# Mutating a minibinder against a peptidase C39 domain

The site on this target, a peptidase C39 domain-containing protein, poses a problem of mixed chemistry. Charged side chains lie among aromatic and aliphatic ones, spread over strands, helices and glycine-rich loops. A binder has to cover nonpolar surface while compensating the polar groups that it takes out of water.

Target sequence: MKLDVPLVKQAEDSVDCGLAVVNMITSYHKKNITFAKIKSEIKTDKLGTYNPQLGSYLIKQGFDVEIVTFNPGLFTNQNKGKSKKRLLDHFENLLKTKKVPQAKKVIRYFIKFLKDGGKLTIRIPNEEDIRNEIQNKRPLIAVLTSNFLLGETPKYNFHFNVVTGIDKNFIYANDPLPDRWGGKHKFPISDYFFAIYASGQGPVDNLDNPSLIKIRNKNN

Starting minibinder, 86 residues: MRKLTMKDKETGEESVTELPDDATLDDVKAAIDELAKAKGLTVKRVLFEGENEVPAGEGEVTKKTYLINLEYEKDGEPVIYSFLFE

Folding the sequences together gives this model.
């Protein structure tokens, strides 16, 4: 099954992939929001944007948002199934021990996401997560490394695209890259999940790891 | 006529085949199959298929481009080729 999601490309030489995928989601759900407005409301840093930051923005636009994630730098199996209150306590304790400013920044984005009413599920994302959302006509945002999928040597980076479909063998996605590497894509399911699991393993302490962002319009 | 570029991902060697301006994705895939056969390549799996839409001339006219990465076997060894139709 494939969904017809409008393609939005990021600007040349930008870190705007998160902004572009937010715009694909809002466009699919017929919200009248321009890219320029999204860019004015979501602050990017040198590395771009982060999944809880995008989640908080989507909540502000009236969506229910769930992030399914596991990052061994932030979580262990003891964090599975924790309530919102227990996750907030966990993040506050991490702020006391984490020393890298970027790690603290991402933790503060997760705290804000939870306080904004976001749902955070601590586990490894799986194929059922995609099938269930697509079956209900809801595209997802994925956090992944694009270099592996595009036939480059694997390296650590994070990128966003929008999952638009899934069948027996393949996942379909819209990629916001501005050149020939962007567009409407088709990947083997196993390769797509490897790219999700490999994300955030770069040389920078980047805490946006294996993630799917589920976005549900409150009227659906 | 439009260009289909076949690139060996390891060596960087390229060859170009021309296809009609109105070639469909199926036409492109058929040409890819013929090029692979001519080189003794046996397809093993699809690694990537990408469709893009770019300006084709003046005004609002666009064309679809394709980028396809395939894993083959040649002489018992894996090889990867990239195909760009532009």
């Amino acid at each position: 099954m494939k969904l017809d999601v409008p393609l939005v490309k990021q600007a040349e030489d930008s870190v705007d992939c998160g902004l572009a995928v937010v715009n694909m989601i809002t466009s699919y759900h017929k919200k009248n929001i321009t890219f320029a407005k999204i860019k004015s409301e979501i602050k990017t840093d040198k590395l771009g944007t982060y999944n809880p930051q995008l989640g908080s923005y989507l909540i502000k636009q009236g969506f229910d948002v769930e992030i399914v994630t596991f990052n061994p730098g932030l979580f262990t199996n003891q964090n599975k199934g924790k309530s919102k209150k227990r996750l907030l306590d966990h993040f506050e304790n991490l702020l006391k021990t984490k020393k890298v400013p970027q790690a603290k920044k991402v933790i503060r984005y997760f705290i804000k996401f939870l306080k904004d009413g976001g749902k955070l599920t601590i586990r490894i994302p799986n194929e059922e997560d995609i099938r269930n959302e697509i079956q209900n006509k809801r595209p997802l945002i994925a956090v992944l490394t694009s270099n592996f999928l595009l036939g480059e040597t694997p390296k650590y980076n994070f990128h966003f695209n929008v999952v638009t479909g899934i069948d027996k063998n393949f996942i379909y996605a819209n990629d916001p890259l501005p050149d020939r590497w962007g567009g409407k894509h088709k990947f083997p399911i196993s390769d797509y999940f490897f790219a999700i699991y490999a994300s955030g393993q770069g040389p920078v302490d980047n805490l946006d790891n294996p993630s799917l962002i589920k976005i549900r319009n409150k009227n659906n | 006529m439009r260009k289909l570029t076949m690139k060996d991902k390891e060596t960087g060697e390229e060859s170009v085949t021309e296809l009609p301006d109105d070639a469909t994705l199926d036409d492109v895939k058929a040409a890819i199959d013929e090029l692979a056969k001519a080189k003794g390549l046996t397809v093993k799996r699809v690694l990537f298929e990408g469709e893009n839409e770019v300006p084709a001339g003046e005004g609002e006219v666009t064309k679809k481009t394709y980028l396809i990465n395939l894993e083959y076997e040649k002489d018992g060894e894996p090889v990867i080729y990239s195909f760009l139709f532009e």

Nothing here has been measured, and both the structures and the binding outcomes are predictions. Each round makes one mutation in the current lead, initially the starting design, and is judged against that lead.

## Round 1: E49M

E49M is predicted to destabilize the complex severely. Glu49, in the binder's third strand, makes a backbone-to-backbone hydrogen bond with target Lys186, packs against it and forms a salt bridge with it. Methionine offers length without charge, but the variant cannot be placed reliably on the target, so the cause remains uncertain.

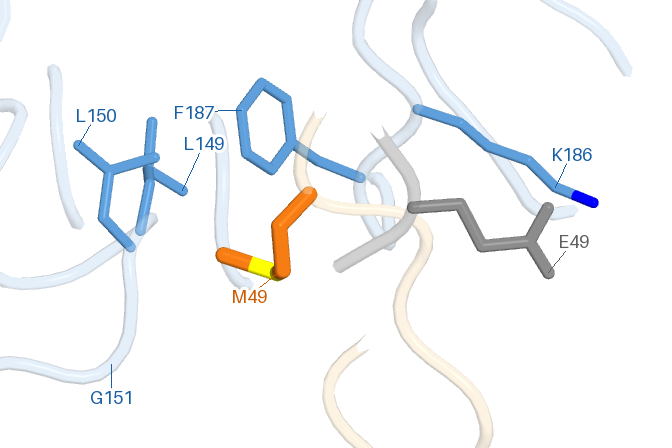
E49M overlaid on the earlier pose near target Lys186 and Phe187, with the old side chain gray, the new one orange and target residues blue. Dashes in these pictures mark polar contacts in a single prediction; the discussion ignores those that don't recur across predictions.

## Round 2: N52L

N52L is predicted to be highly deleterious. Binder Asn52, also in the third strand, hydrogen-bonds to the target's Lys9 and to the backbone of its Asp179. A leucine side chain can form neither bond, which probably matters, although no dependable binding geometry emerges for the variant.

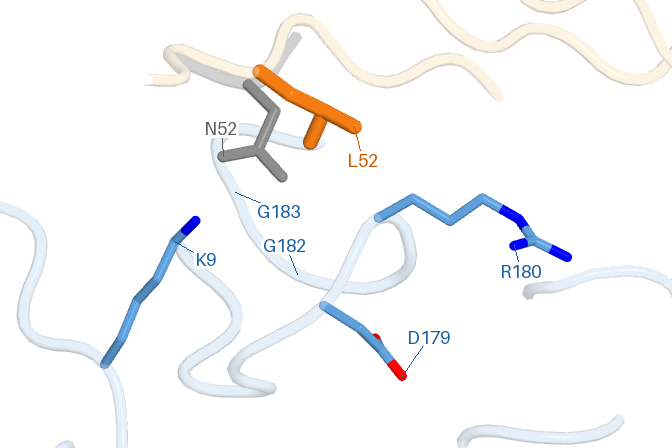
N52L overlaid on the earlier pose, near target Lys9, Asp179 and Arg180.

## Round 3: R45S

R45S ranks worse than the current lead. Arg45, on the same binder strand, forms a salt bridge with Asp191 in a target helix, whereas the short, neutral serine makes no lasting contact. Losing the ion pair is the likely cost, despite a new backbone hydrogen bond between binder Glu53 and target Lys9.

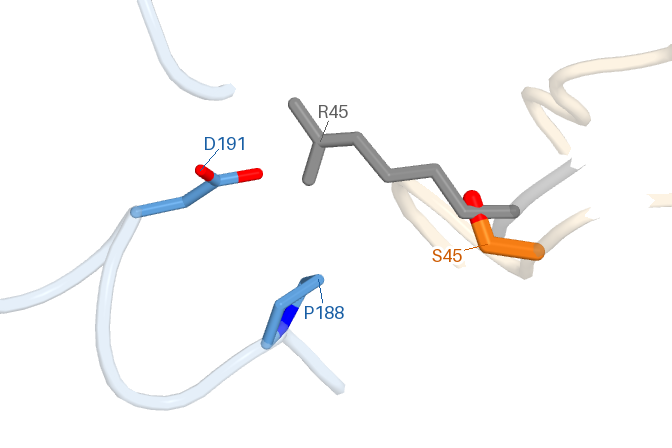
R45S beside target Pro188 and Asp191.

## Round 4: L67G

The prediction for L67G is that it harms binding. Leu67, in the binder's fourth strand, packs against target Trp181, and glycine gives up that contact. The mutation presumably uncovers the indole ring and may also loosen the strand, since glycine is a poor sheet former.

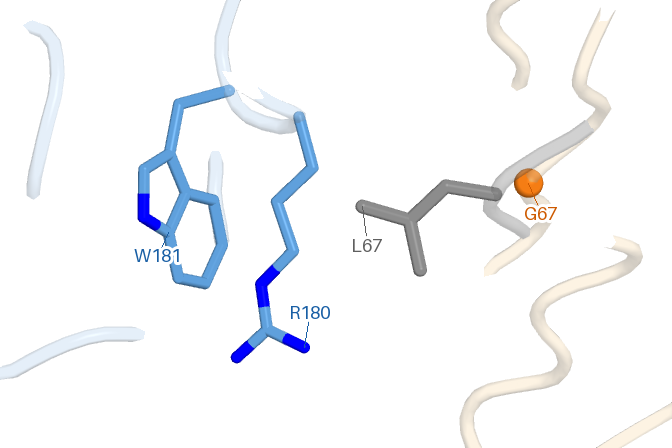
L67G beside target Arg180 and Trp181.

## Round 5: K9R

K9R is predicted to be damaging. The binder's own Lys9 sits in a loop and forms a salt bridge with target Glu152. Arginine keeps the bridge, packs on target Gly151 and hydrogen-bonds to its backbone. These added contacts leave the poorer result unexplained.

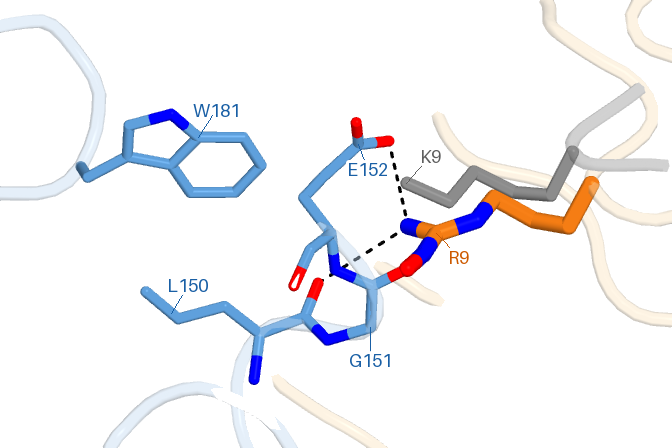
K9R near target Gly151 and Glu152.

## Round 6: E51Y

With E51Y, the design ranks worse. Glu51, in the binder's third strand, pairs backbone to backbone with target Lys184, and tyrosine preserves that hydrogen bond. The direct contact therefore gives no explanation, though a negative charge may be useful near the lysine.

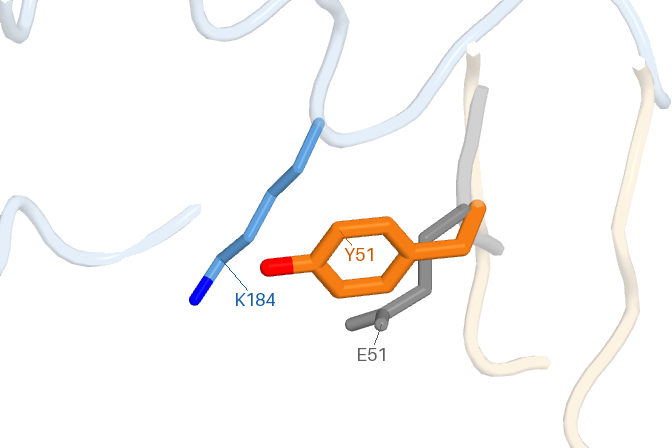
E51Y beside target Lys184.

## Round 7: F48S

F48S is predicted to destabilize the complex greatly. From the third strand, binder Phe48 packs against target Leu150, His185 and Phe187, while serine retains only Phe187. A small hydroxyl side chain probably leaves this largely nonpolar patch underfilled, and new contacts by binder Lys9 and Asn52 do not compensate.

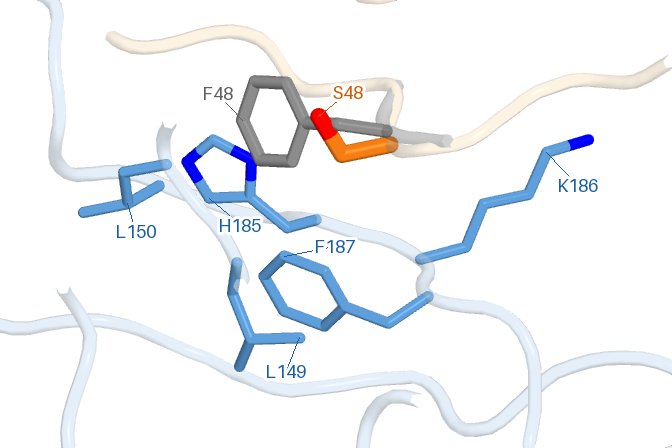
F48S among target Leu150, His185 and Phe187.

## Round 8: K9E

K9E is predicted to be deleterious. Reversing the charge on the binder loop removes the salt bridge with target Glu152 and plausibly introduces repulsion. Binder Arg45 also loses its bridge to target Asp191, and binder Asn52 its hydrogen bond to target Lys9. Since arginine also fares worse than lysine, positive charge alone seems insufficient here.

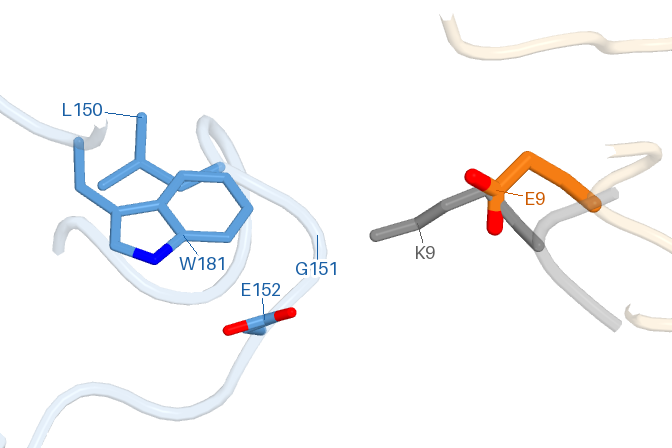
K9E near target Gly151 and Glu152.

## Round 9: E51R

E51R is predicted to be harmful. Like tyrosine, arginine keeps the backbone hydrogen bond with target Lys184. Both replacements are bulkier than glutamate and remove its negative charge, so size or longer-range electrostatics may be responsible, but the contacts do not settle the matter.

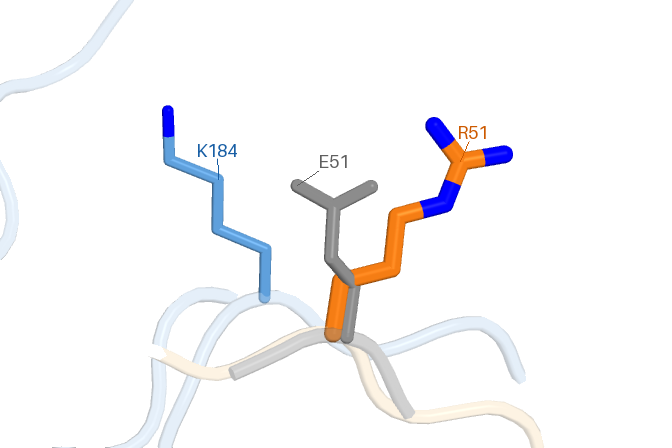
E51R beside target Lys184.

## Round 10: G50A

G50A ranks far worse than the current lead, which is still the starting design. Gly50, in the binder's third strand, only grazes target Lys184 and His185. Alanine grazes the same pair plus target Gly182. The methyl group may be awkward in this arrangement, but such faint contacts do not account for so large a drop.

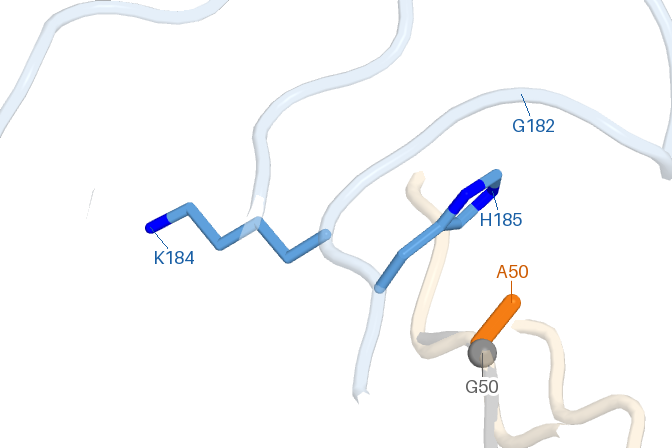
G50A near target Gly182, Lys184 and His185.

## Round 11: F48L

F48L is predicted to be severely damaging. Leucine keeps binder position 48 hydrophobic, yet the variant yields no trustworthy model of the complex. Together with the serine result, this suggests that covering target Leu150, His185 and Phe187 takes the size or flat face of an aromatic ring.

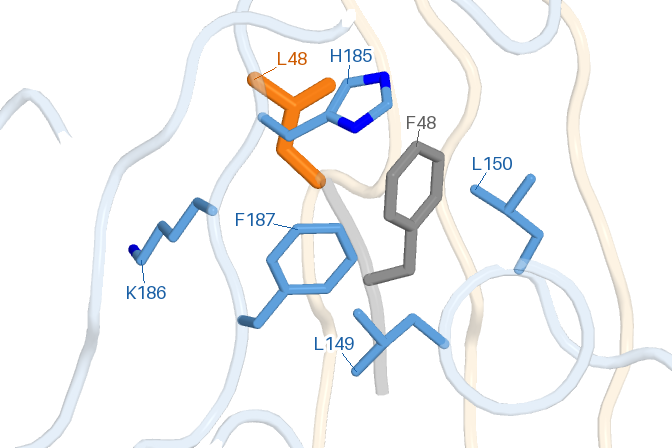
F48L overlaid on the earlier pose, among target Leu150, His185 and Phe187.

## Round 12: V46L

V46L is predicted to stabilize the complex, and the variant becomes the current lead. Val46, in the binder's third strand, packs on target Phe170. Leucine, one carbon larger, keeps that contact and also reaches target Lys186, whose long aliphatic stem offers nonpolar surface.

Elsewhere, binder Asn52 gains a hydrogen bond to the backbone of target Arg180, and binder Leu67 now packs on that arginine. The closer fit probably outweighs the loss of the salt bridge between binder Glu49 and target Lys186. That bridge thus appears dispensable here, and may not be the whole explanation for E49M.

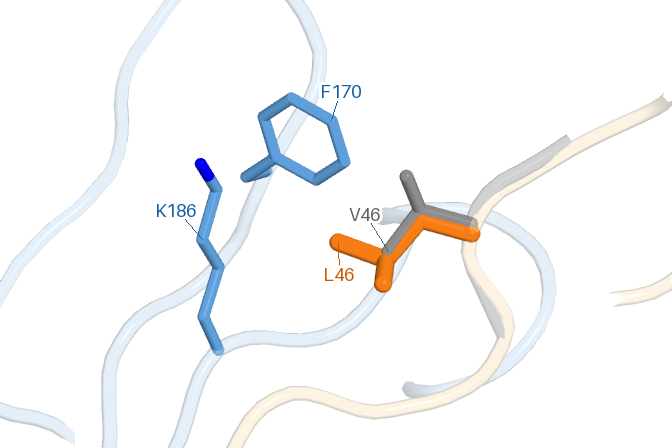
V46L beside target Phe170 and Lys186.

## Round 13: N69A

N69A is predicted to be neutral, and the current lead keeps its asparagine. Asn69, in the binder's fourth strand, hydrogen-bonds to the backbone of target Leu150, while alanine makes no persistent contact. The bond seems to add little, perhaps because water serves about as well as a partner.

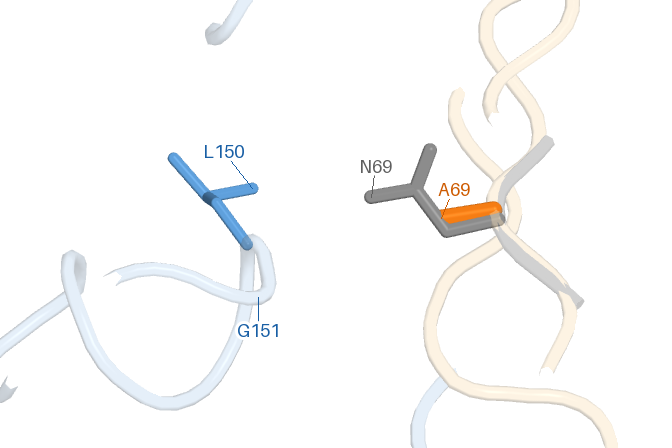
N69A near target Leu150 and Gly151.

## Round 14: G50A

Made in the Leu46 background, G50A is predicted to be beneficial and is carried forward into the current lead. Binder Gly50 lightly touches target Lys184 and His185, and alanine extends this to target Arg180 and Gly182, still without firm packing.

The same mutation ranks far worse in round 10, and the two backgrounds differ only at position 46. Leu46 may seat the strand so that a methyl group is accommodated, letting alanine restrain the backbone. The light contacts alone do not explain the reversal.

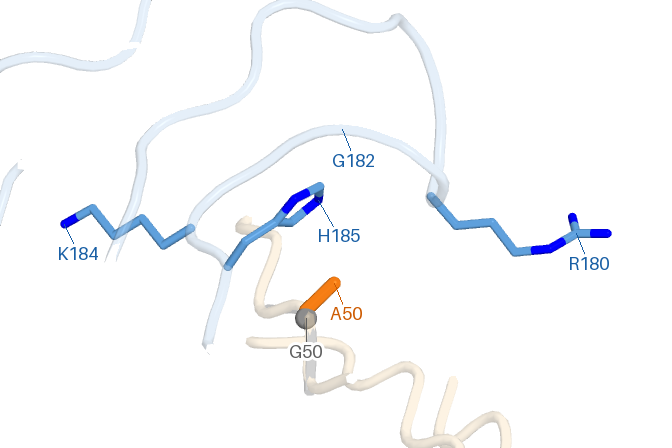
G50A near target Arg180, Gly182, Lys184 and His185.

## Round 15: N52L

In the lead carrying Leu46 and Ala50, N52L is predicted to be very harmful. Binder Asn52 here hydrogen-bonds to target Lys9 and to the backbones of target Arg180 and Gly182. Leucine merely brushes these and neighboring residues, and binder Leu67 loses its packing on target Arg180. The large penalty in both backgrounds suggests that this loop needs a polar partner.

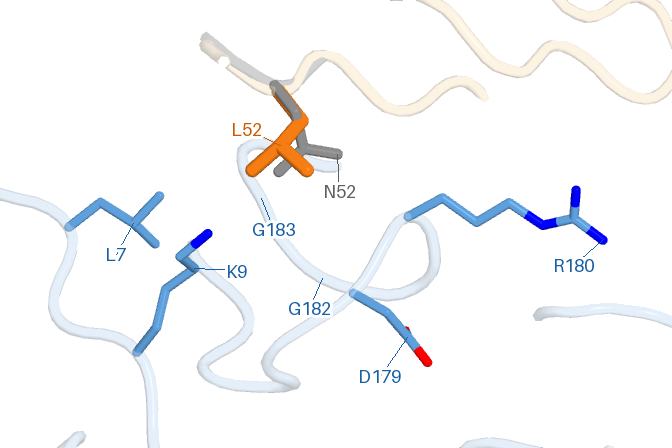
N52L near target Lys9, Arg180 and Gly182.

## Round 16: L67P

L67P ranks far worse than the current lead. Binder Leu67 packs on target Arg180 and Trp181, whereas proline only skims Arg180. As with glycine, the tryptophan contact disappears, and proline's missing amide hydrogen and constrained ring probably disturb the binder's strand as well.

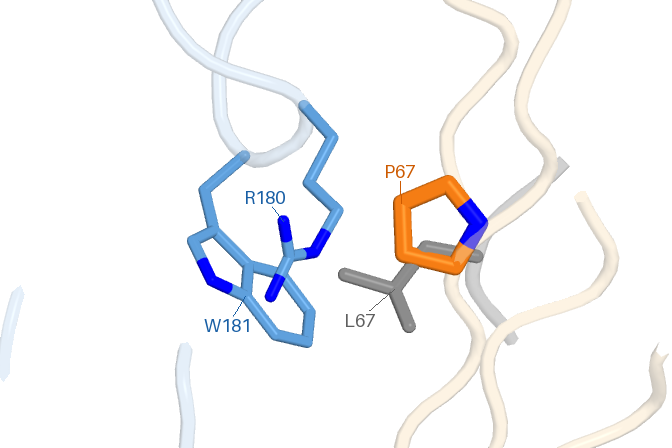
L67P beside target Arg180 and Trp181.

## The resulting design

The best design overall carries V46L and G50A. It ranks far better than the starting design, and its interface is predicted with confidence.

Final sequence: MRKLTMKDKETGEESVTELPDDATLDDVKAAIDELAKAKGLTVKRLLFEAENEVPAGEGEVTKKTYLINLEYEKDGEPVIYSFLFE

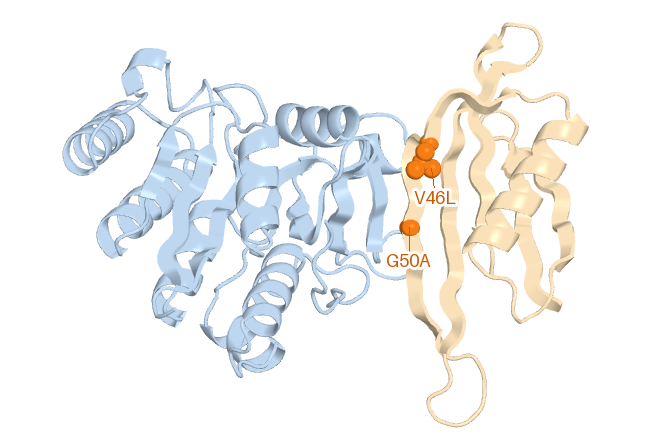
The whole final complex, with the target pale blue, the binder pale orange and the side chains that differ from the start as orange spheres.

## What this target wants from a binder

The predictions favor a binder strand that pairs, through the backbones of positions 49 and 51, with target Lys186 and Lys184. Glutamate is preferred at both over the replacements tried, although neither forms a salt bridge in the final model.

For packing, they favor an aromatic Phe48 against target Leu150 and Phe187, Leu46 across target Phe170 and Lys186, and Leu67 against target Arg180 and Trp181. Binder Leu84 also packs on that arginine but is untested. Alanine is favored at position 50 with Leu46, but strongly disfavored with Val46.

Among polar contacts, the models favor Asn52 for hydrogen bonds to target Lys9 and the backbone around target Arg180, Arg45 opposite target Asp191, and lysine at binder position 9, which pairs with target Glu152 in the starting model. Binder Asn69 appears optional.

The predictions argue against shrinking Phe48, making position 52 hydrophobic, removing the charge at position 45, and putting glycine or proline at position 67. They also caution that extra contacts need not improve a design, and that a mutation's value can depend on its neighbors.